# Fitting a minibinder to protein-disulfide isomerase

This site on protein-disulfide isomerase mixes hydrophobic side chains with glutamines, histidines and an arginine. A binder must cover the greasy surfaces without depriving the polar groups of partners, whether those come from protein or water. Here a 66-residue helical minibinder faces that problem. All structures and binding effects are computed, not measured.

Target sequence: MSSKIDEAEIARLNQPVNERDHAQGQESAPVILVEYGDYECPYCGQAYPIVKSVQKNFGDKLRFIFRNFPITQAHPHAQHAAEAAEAAGVQGKFWEMHDYLYERQRELDENHLRQYASAVGLDIARFDDEMAKHIHAGRVHNDFMSGIRSGVNGTPTFYINDIRHDDSWNEETLVETIKQTIADQQRRHPITKGSKKIAGRNAQTPKRTHYRK

Starting binder sequence: QKSIDEILDDLYAFFEKVEKENGKDFKKSMKVSKDILRNEKGWSEKAIHGYEILISQYMLYKKNQE

Modelled complex:
């Protein structure tokens, strides 16, 4: 939609992070990492362990938000998998299901989703009913449209403190961007906590995230 | 100048018109609409790709609400 504008201006998150988002990490964290992702996208599967490592690296300085962006044109199970994660979420098991879905990306048919629901301890009768009725499709659609309005055109797409991350999402590049974001905040609003700067590598210079697959 | 929401509504209406004219066959209608955007409206392949992602999710969502 706006390829030339994306190259020339900073794209920002259109839908602010709010209390209904699925989040890991402290609300007071200086950095918020938002991912728009698709459970059937291979690139999102590659990013999954990287996000885990980044979360471990930054500890209480990082809050992570995941929002659904199923690319149904390319990924026949992506919508249903997103609905399964949301069905788990209303039973307090969003992140457990989220982990199962990314760790088993080639097994997202209905029978496997139900197996994962059982494995994470869901009320299966409730899960089955909600999946059959598409109860959570509205929330998935709202996430998707918030991504569209924010300039998401492929997955994964990351925002760091509301700014779209247009570089590679490899671990080194994400770590360096987050460190810079923390440093920029400290110059504006000094923090007395004894955080130490994490050394990063400057070996990566990718320009874009892949959109499909 | 149109807002993003007005642009989205225009694209939904455009696809729905194409779909009505092509027997509500989604695959045929997607191909026809992409050809119109490419050949008559001059859209780039990147923009057409974003259109396809948008319309595919939108139409699946609407189908699941029926």
């Amino acid at each position: 939609m706006s390829s030339k504008i994306d190259e020339a201006e900073i794209a920002r998150l259109n839908q602010p992070v709010n209390e209904r988002d699925h989040a890991q990490g402290q609300e007071s964290a200086p950095v918020i990492l938002v991912e728009y992702g698709d459970y059937e996208c291979p690139y999102c599967g590659q990013a999954y362990p990287i996000v885990k490592s980044v979360q471990k690296n930054f500890g209480d300085k990082l809050r992570f938000i995941f929002r659904n962006f199923p690319i149904t044109q390319a990924h026949p199970h992506a919508q249903h998998a997103a609905e399964a994660a949301e069905a788990a979420g209303v039973q307090g098991k969003f992140w457990e299901m989220h982990d199962y879905l990314y760790e088993r990306q080639r097994e997202l048919d209905e029978n496997h989703l139900r197996q994962y629901a059982s494995a994470v301890g869901l009320d299966i009768a409730r899960f089955d009913d909600e999946m059959a009725k598409h109860i959570h499709a509205g929330r998935v659609h709202n996430d998707f449209m918030s991504g569209i309005r924010s300039g998401v055109n492929g997955t994964p797409t990351f925002y760091i403190n509301d700014i779209r991350h247009d570089d590679s999402w490899n671990e080194e590049t994400l770590v360096e961007t987050i460190k810079q974001t923390i440093a920029d905040q400290q110059r504006r609003h000094p923090i007395t906590k004894g955080s130490k700067k994490i050394a990063g590598r400057n070996a990566q210079t990718p320009k874009r995230t892949h959109y499909r697959k | 100048q149109k807002s993003i929401d007005e642009i989205l509504d225009d694209l939904y209406a455009f696809f729905e018109k194409v779909e009505k004219e092509n027997g509500k066959d989604f695959k045929k209608s997607m191909k026809v609409s992409k050809d119109i955007l490419r050949n008559e409206k001059g859209w780039s392949e990147k923009a057409i790709h974003g259109y396809e992602i948008l319309i595919s999710q939108y139409m699946l969502y609407k189908k699941n609400q029926e």

Each mutant is made from the best design so far, the current lead, and compared with it. Target residues are marked as such; all others belong to the binder.

## Helix 1 and the middle of helix 3

Is Glu52Asp/Leu54Asn likely to gain or lose affinity?

Result: It is predicted to lose a great deal. In the starting design, Glu52 rests against target Gln73, and Leu54 against target Met145 and Ile148. The mutant cannot be placed reliably, so its contacts are unknown. A polar amide plausibly suits that hydrophobic patch poorly, but the shorter acid at position 52 may also contribute.

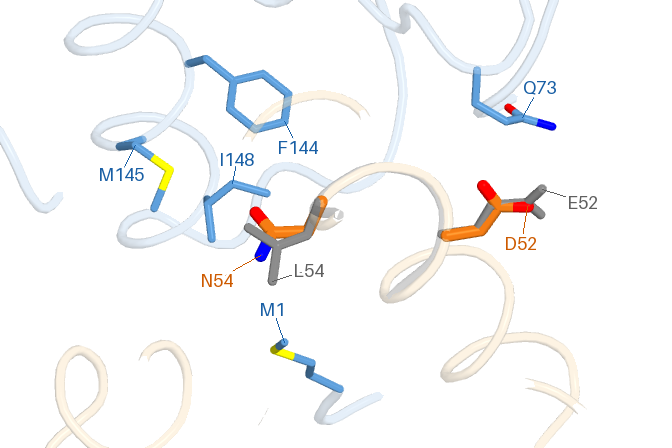
Glu52Asp/Leu54Asn overlaid on the earlier pose near target Gln73, Met145 and Ile148, with old side chains gray, new ones orange and target residues blue. The close-ups each come from a single predicted structure, whose polar contacts are dashed; a bond that most other predictions lack is treated as absent in the text.

Is Asp5Tyr/Glu52Gln a good or bad idea for binding?

Result: A bad idea, as predicted binding drops sharply. On helix 1, Asp5 forms a salt bridge with target Arg149. Tyrosine lies against that arginine and hydrogen-bonds to it, but offers no negative charge. Gln52 still meets target Gln73. The lost charge pairing is a likely cost, although the two substitutions are not separated.

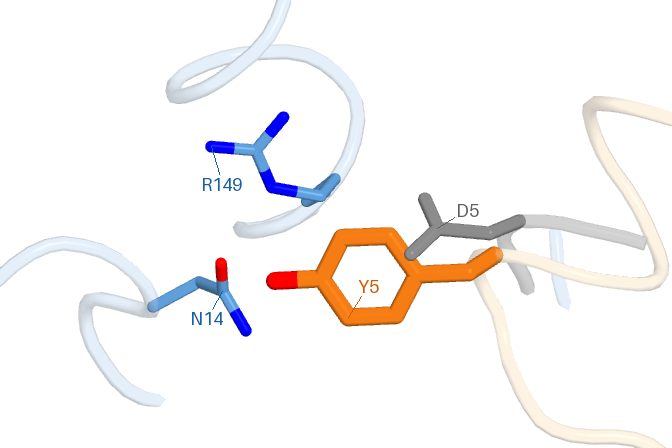
Asp5Tyr beside target Asn14 and Arg149.

Does Asp5Val bind less well than the current lead?

Result: Yes, it is predicted to bind less well. Valine gives up the salt bridge to target Arg149 and finds no lasting contact in return. This single substitution supports a role for the carboxylate.

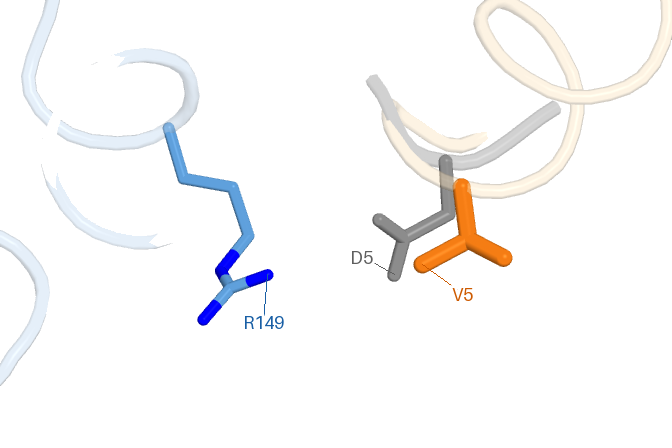
Asp5Val beside target Arg149.

What effect does Gln57Arg have on binding?

Result: Unfavourable, as modelled binding suffers. On helix 3, Gln57 hydrogen-bonds to target Gln79 and His141 and has a backbone hydrogen bond with target Thr72. Arginine keeps the bond to target Gln79 and contact with target Phe144, but loses the other bonds. The binder shifts, and Leu60 leaves target Thr72 and Gln79, suggesting that the longer, charged side chain fits awkwardly.

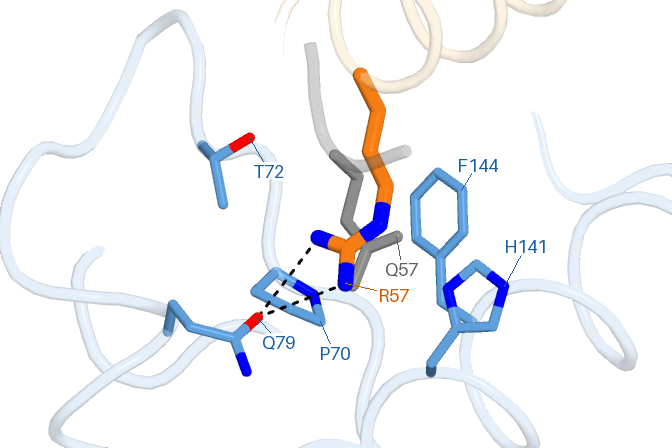
Gln57Arg among target Thr72, Gln79, His141 and Phe144.

## The two ends of helix 3

Would Lys46Leu compromise the binder's hold?

Result: Unlikely; the predicted hold stays about the same. Early in helix 3, lysine and leucine alike only graze target Asp6 and Asn153. New contacts from Leu11 and Trp43 to target Met1 bring no evident benefit, and the starting design remains the current lead.

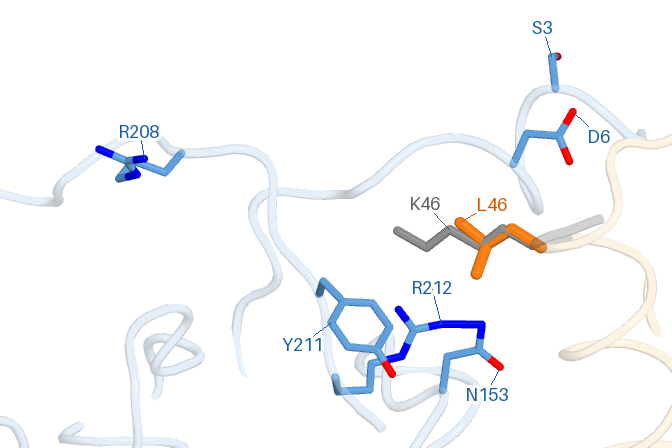
Lys46Leu with target residues including Asp6 and Asn153.

Should we expect Tyr61Gln to gain or lose affinity?

Result: A large loss is predicted. Near the other end of the helix, Tyr61 covers target Ala137, Gly138 and His141. Small residues such as alanine and glycine leave a shallow surface where a ring can lie, and a flexible amide probably covers it poorly. No dependable bound structure emerges to confirm this.

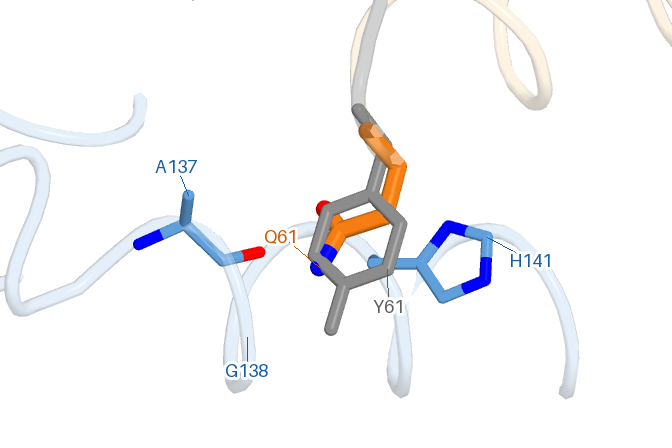
Tyr61Gln overlaid on the earlier pose beside target Ala137, Gly138 and His141.

Is Ala47Phe a good or bad idea for binding?

Result: A good idea, as predicted affinity rises. Ala47 makes no consistent contact, whereas phenylalanine reaches target Ile5 and Asp6. The larger side chain plausibly buries extra surface at the edge of the interface. This mutant becomes the current lead.

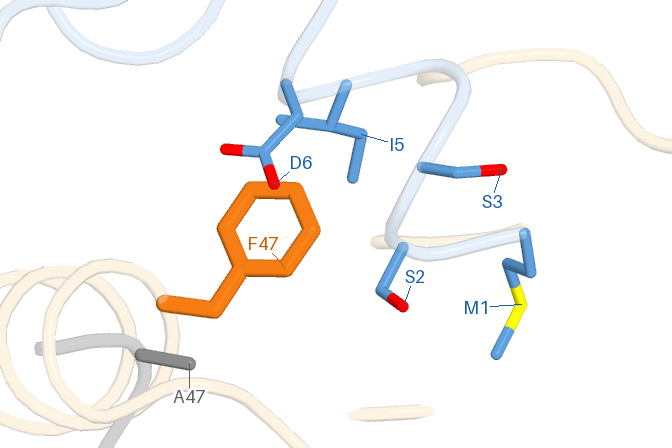
Ala47Phe near target Met1, Ile5 and Asp6.

## The central patch and its neighbouring loop

Does Leu8Ile/Gln57His bind less well than the current lead?

Result: No, it is predicted to bind better. Leu8 on helix 1 touches target Ile148, while isoleucine also reaches target Met145. His57 drops the hydrogen bonds to target Thr72 and Gln79, keeps the one to target His141, and sets its ring against target His141 and Phe144. Phe47 loses touch with target Ile5. Better packing at either substituted position could explain the gain, and both substitutions are carried forward.

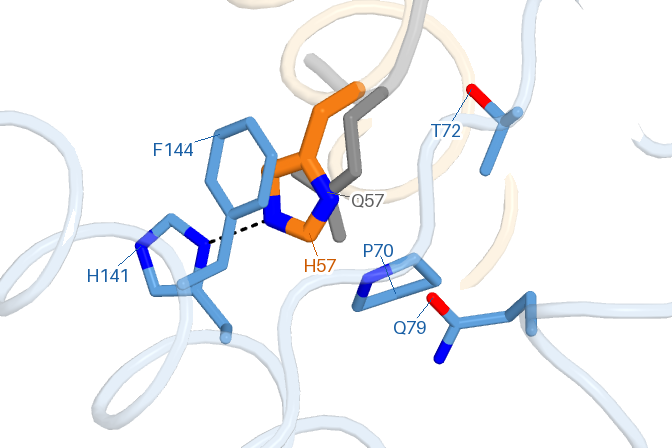
Gln57His among target Thr72, Gln79, His141 and Phe144.

How does Ser56Gly affect binding?

Result: Unfavourably, with weaker binding predicted. Ser56 sits against target Gln73 in a loop, which glycine merely brushes. Asn64 also loses contact with target His134. Reduced packing may be responsible, as may glycine's tendency to destabilise helices.

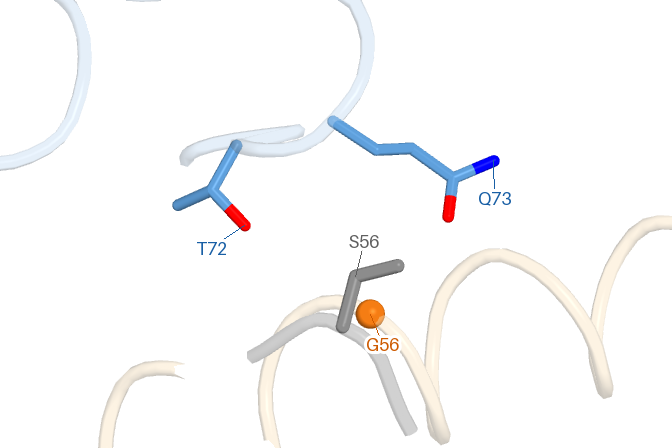
Ser56Gly beside target Thr72 and Gln73.

## The far end of helix 3 and the rim

Would Ser56Tyr/Tyr61Asn loosen the binder's hold?

Result: Yes, the predicted hold is far weaker. Tyr56 meets target Gln73, as serine does. Asn61 hydrogen-bonds to target His141 but no longer covers target Ala137 and Gly138. Losing the ring is the likelier cause given Tyr61Gln, though a cost from Tyr56 cannot be excluded.

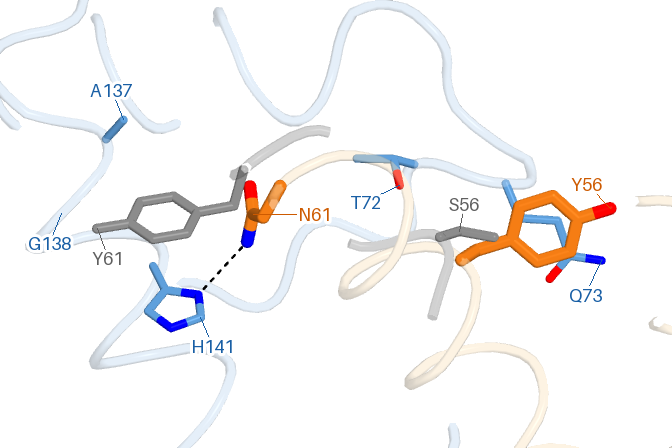
Ser56Tyr/Tyr61Asn with target Gln73, Ala137, Gly138 and His141.

Is Ser44His/Tyr61Trp likely to gain or lose affinity?

Result: Likely neither; computed affinity roughly holds. Position 44 lies in a loop and has no stable target contact with either side chain. Tryptophan covers target Ala137, Gly138 and His141 as tyrosine does, suggesting that another large aromatic can serve. Neither substitution is kept.

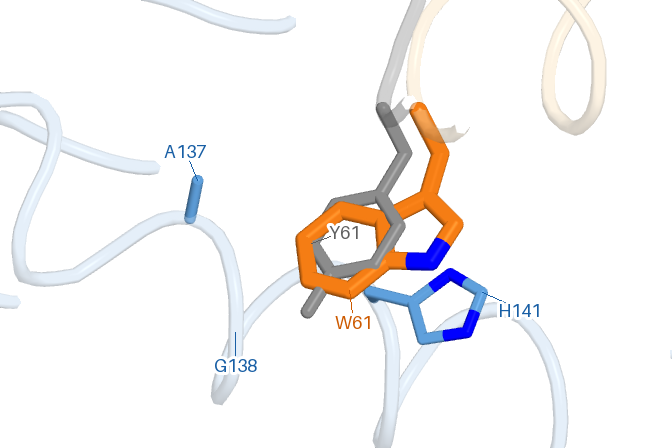
Tyr61Trp beside target Ala137, Gly138 and His141.

Is Ile4Asp/Tyr61His a good or bad idea?

Result: A bad idea, as predicted binding drops. Ile4 on helix 1 lies against target Glu9 and Arg149, while aspartate scarcely reaches the arginine. His61 retains only target His141, and the binder shifts. Either loss of packing could account for the result.

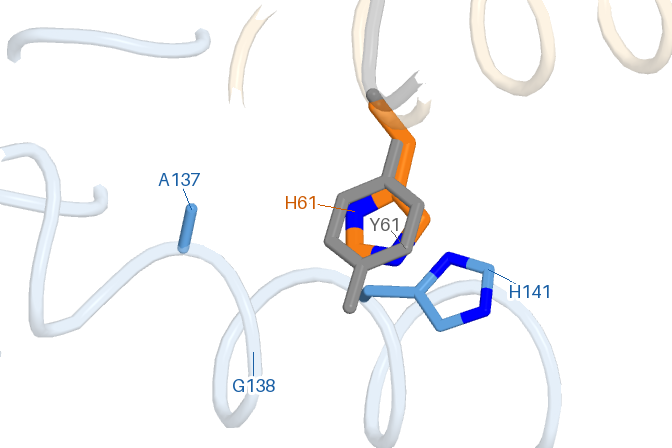
Tyr61His beside target Ala137, Gly138 and His141.

Does Asn64Ile bind less well than the current lead?

Result: No, its modelled binding is stronger. Asn64 touches only target His134. Isoleucine keeps that contact and adds target Gln79 and Ala137, so its branched hydrocarbon probably fills this end of the site more fully. The substitution joins the current lead.

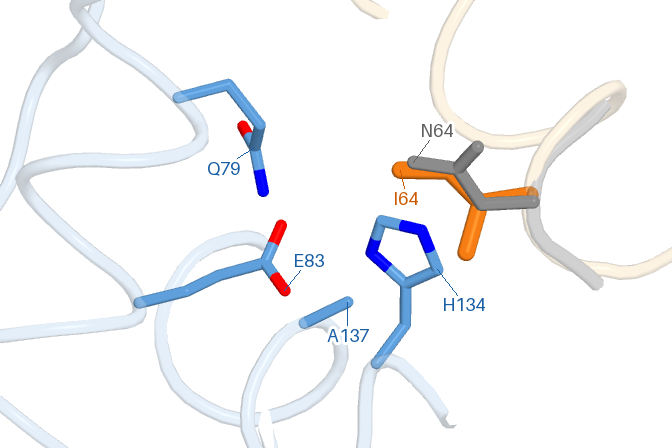
Asn64Ile among target Gln79, Glu83, His134 and Ala137.

What does Gly50Ala/Tyr61Ser do to binding?

Result: The predicted effect is unfavourable. At position 50, both glycine and alanine only skim target Asn153. Ser61 loses target Ala137 and Gly138 and hardly meets target His141. The missing ring again seems the likelier cause, although Gly50Ala is not tested alone.

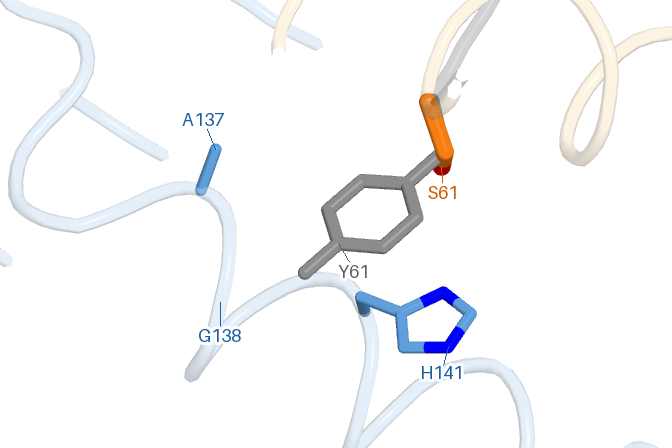
Tyr61Ser beside target Ala137, Gly138 and His141.

Would Asp5Met/Lys46Met compromise the hold on the target?

Result: Yes, the hold is expected to weaken. Met5 rests against target Arg149 but cannot form aspartate's salt bridge. Met46 makes a backbone hydrogen bond with target Asn153, which lysine only grazes. Asp5Val and Lys46Leu together point to position 5 as the probable source of the loss.

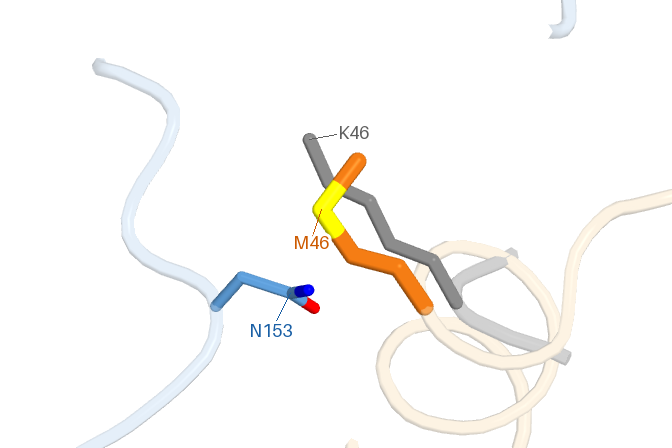
Lys46Met beside target Asn153.

## The whole interface

The best design carries Leu8Ile/Ala47Phe/Gln57His/Asn64Ile. It is predicted to bind far better than the start, with a confidently modelled interface.

Final binder sequence: QKSIDEIIDDLYAFFEKVEKENGKDFKKSMKVSKDILRNEKGWSEKFIHGYEILISHYMLYKKIQE

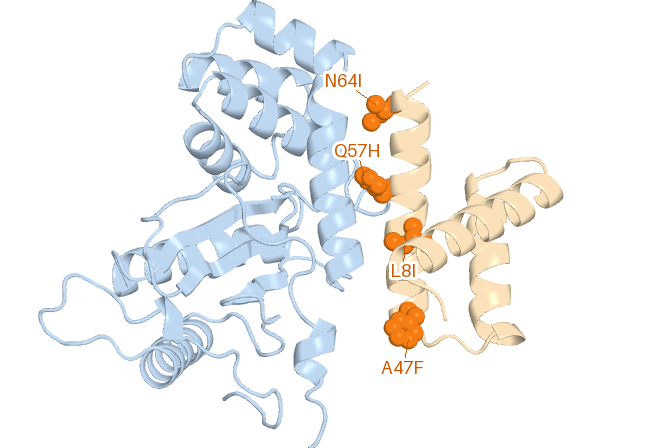
The final complex, with the target pale blue, the binder pale orange and side chains that differ from the start as orange spheres.

The predictions favour a hydrophobic centre, with Ile53 against target Phe69, Ile71 and Phe144, and Ile8 and Leu54 against target Met145 and Ile148. None of these binder positions is tested alone. Nearby, Glu52 and Ser56 meet target Gln73, while Leu60 covers target Thr72 and Gln79.

Around that centre, they favour an acid at position 5 for target Arg149, a compact hydrogen-bonding residue at 57 for target His141, a large aromatic at 61 and a branched hydrophobe at 64. Phenylalanine at 47 also helps, although it is not among the final model's steady contacts, so its role is uncertain.

The predictions argue against removing the charge at 5, placing glycine at 56 or arginine at 57, and exchanging the ring at 61 for a smaller polar group. A polar residue at 54 is also suspect, though that evidence comes from a paired substitution.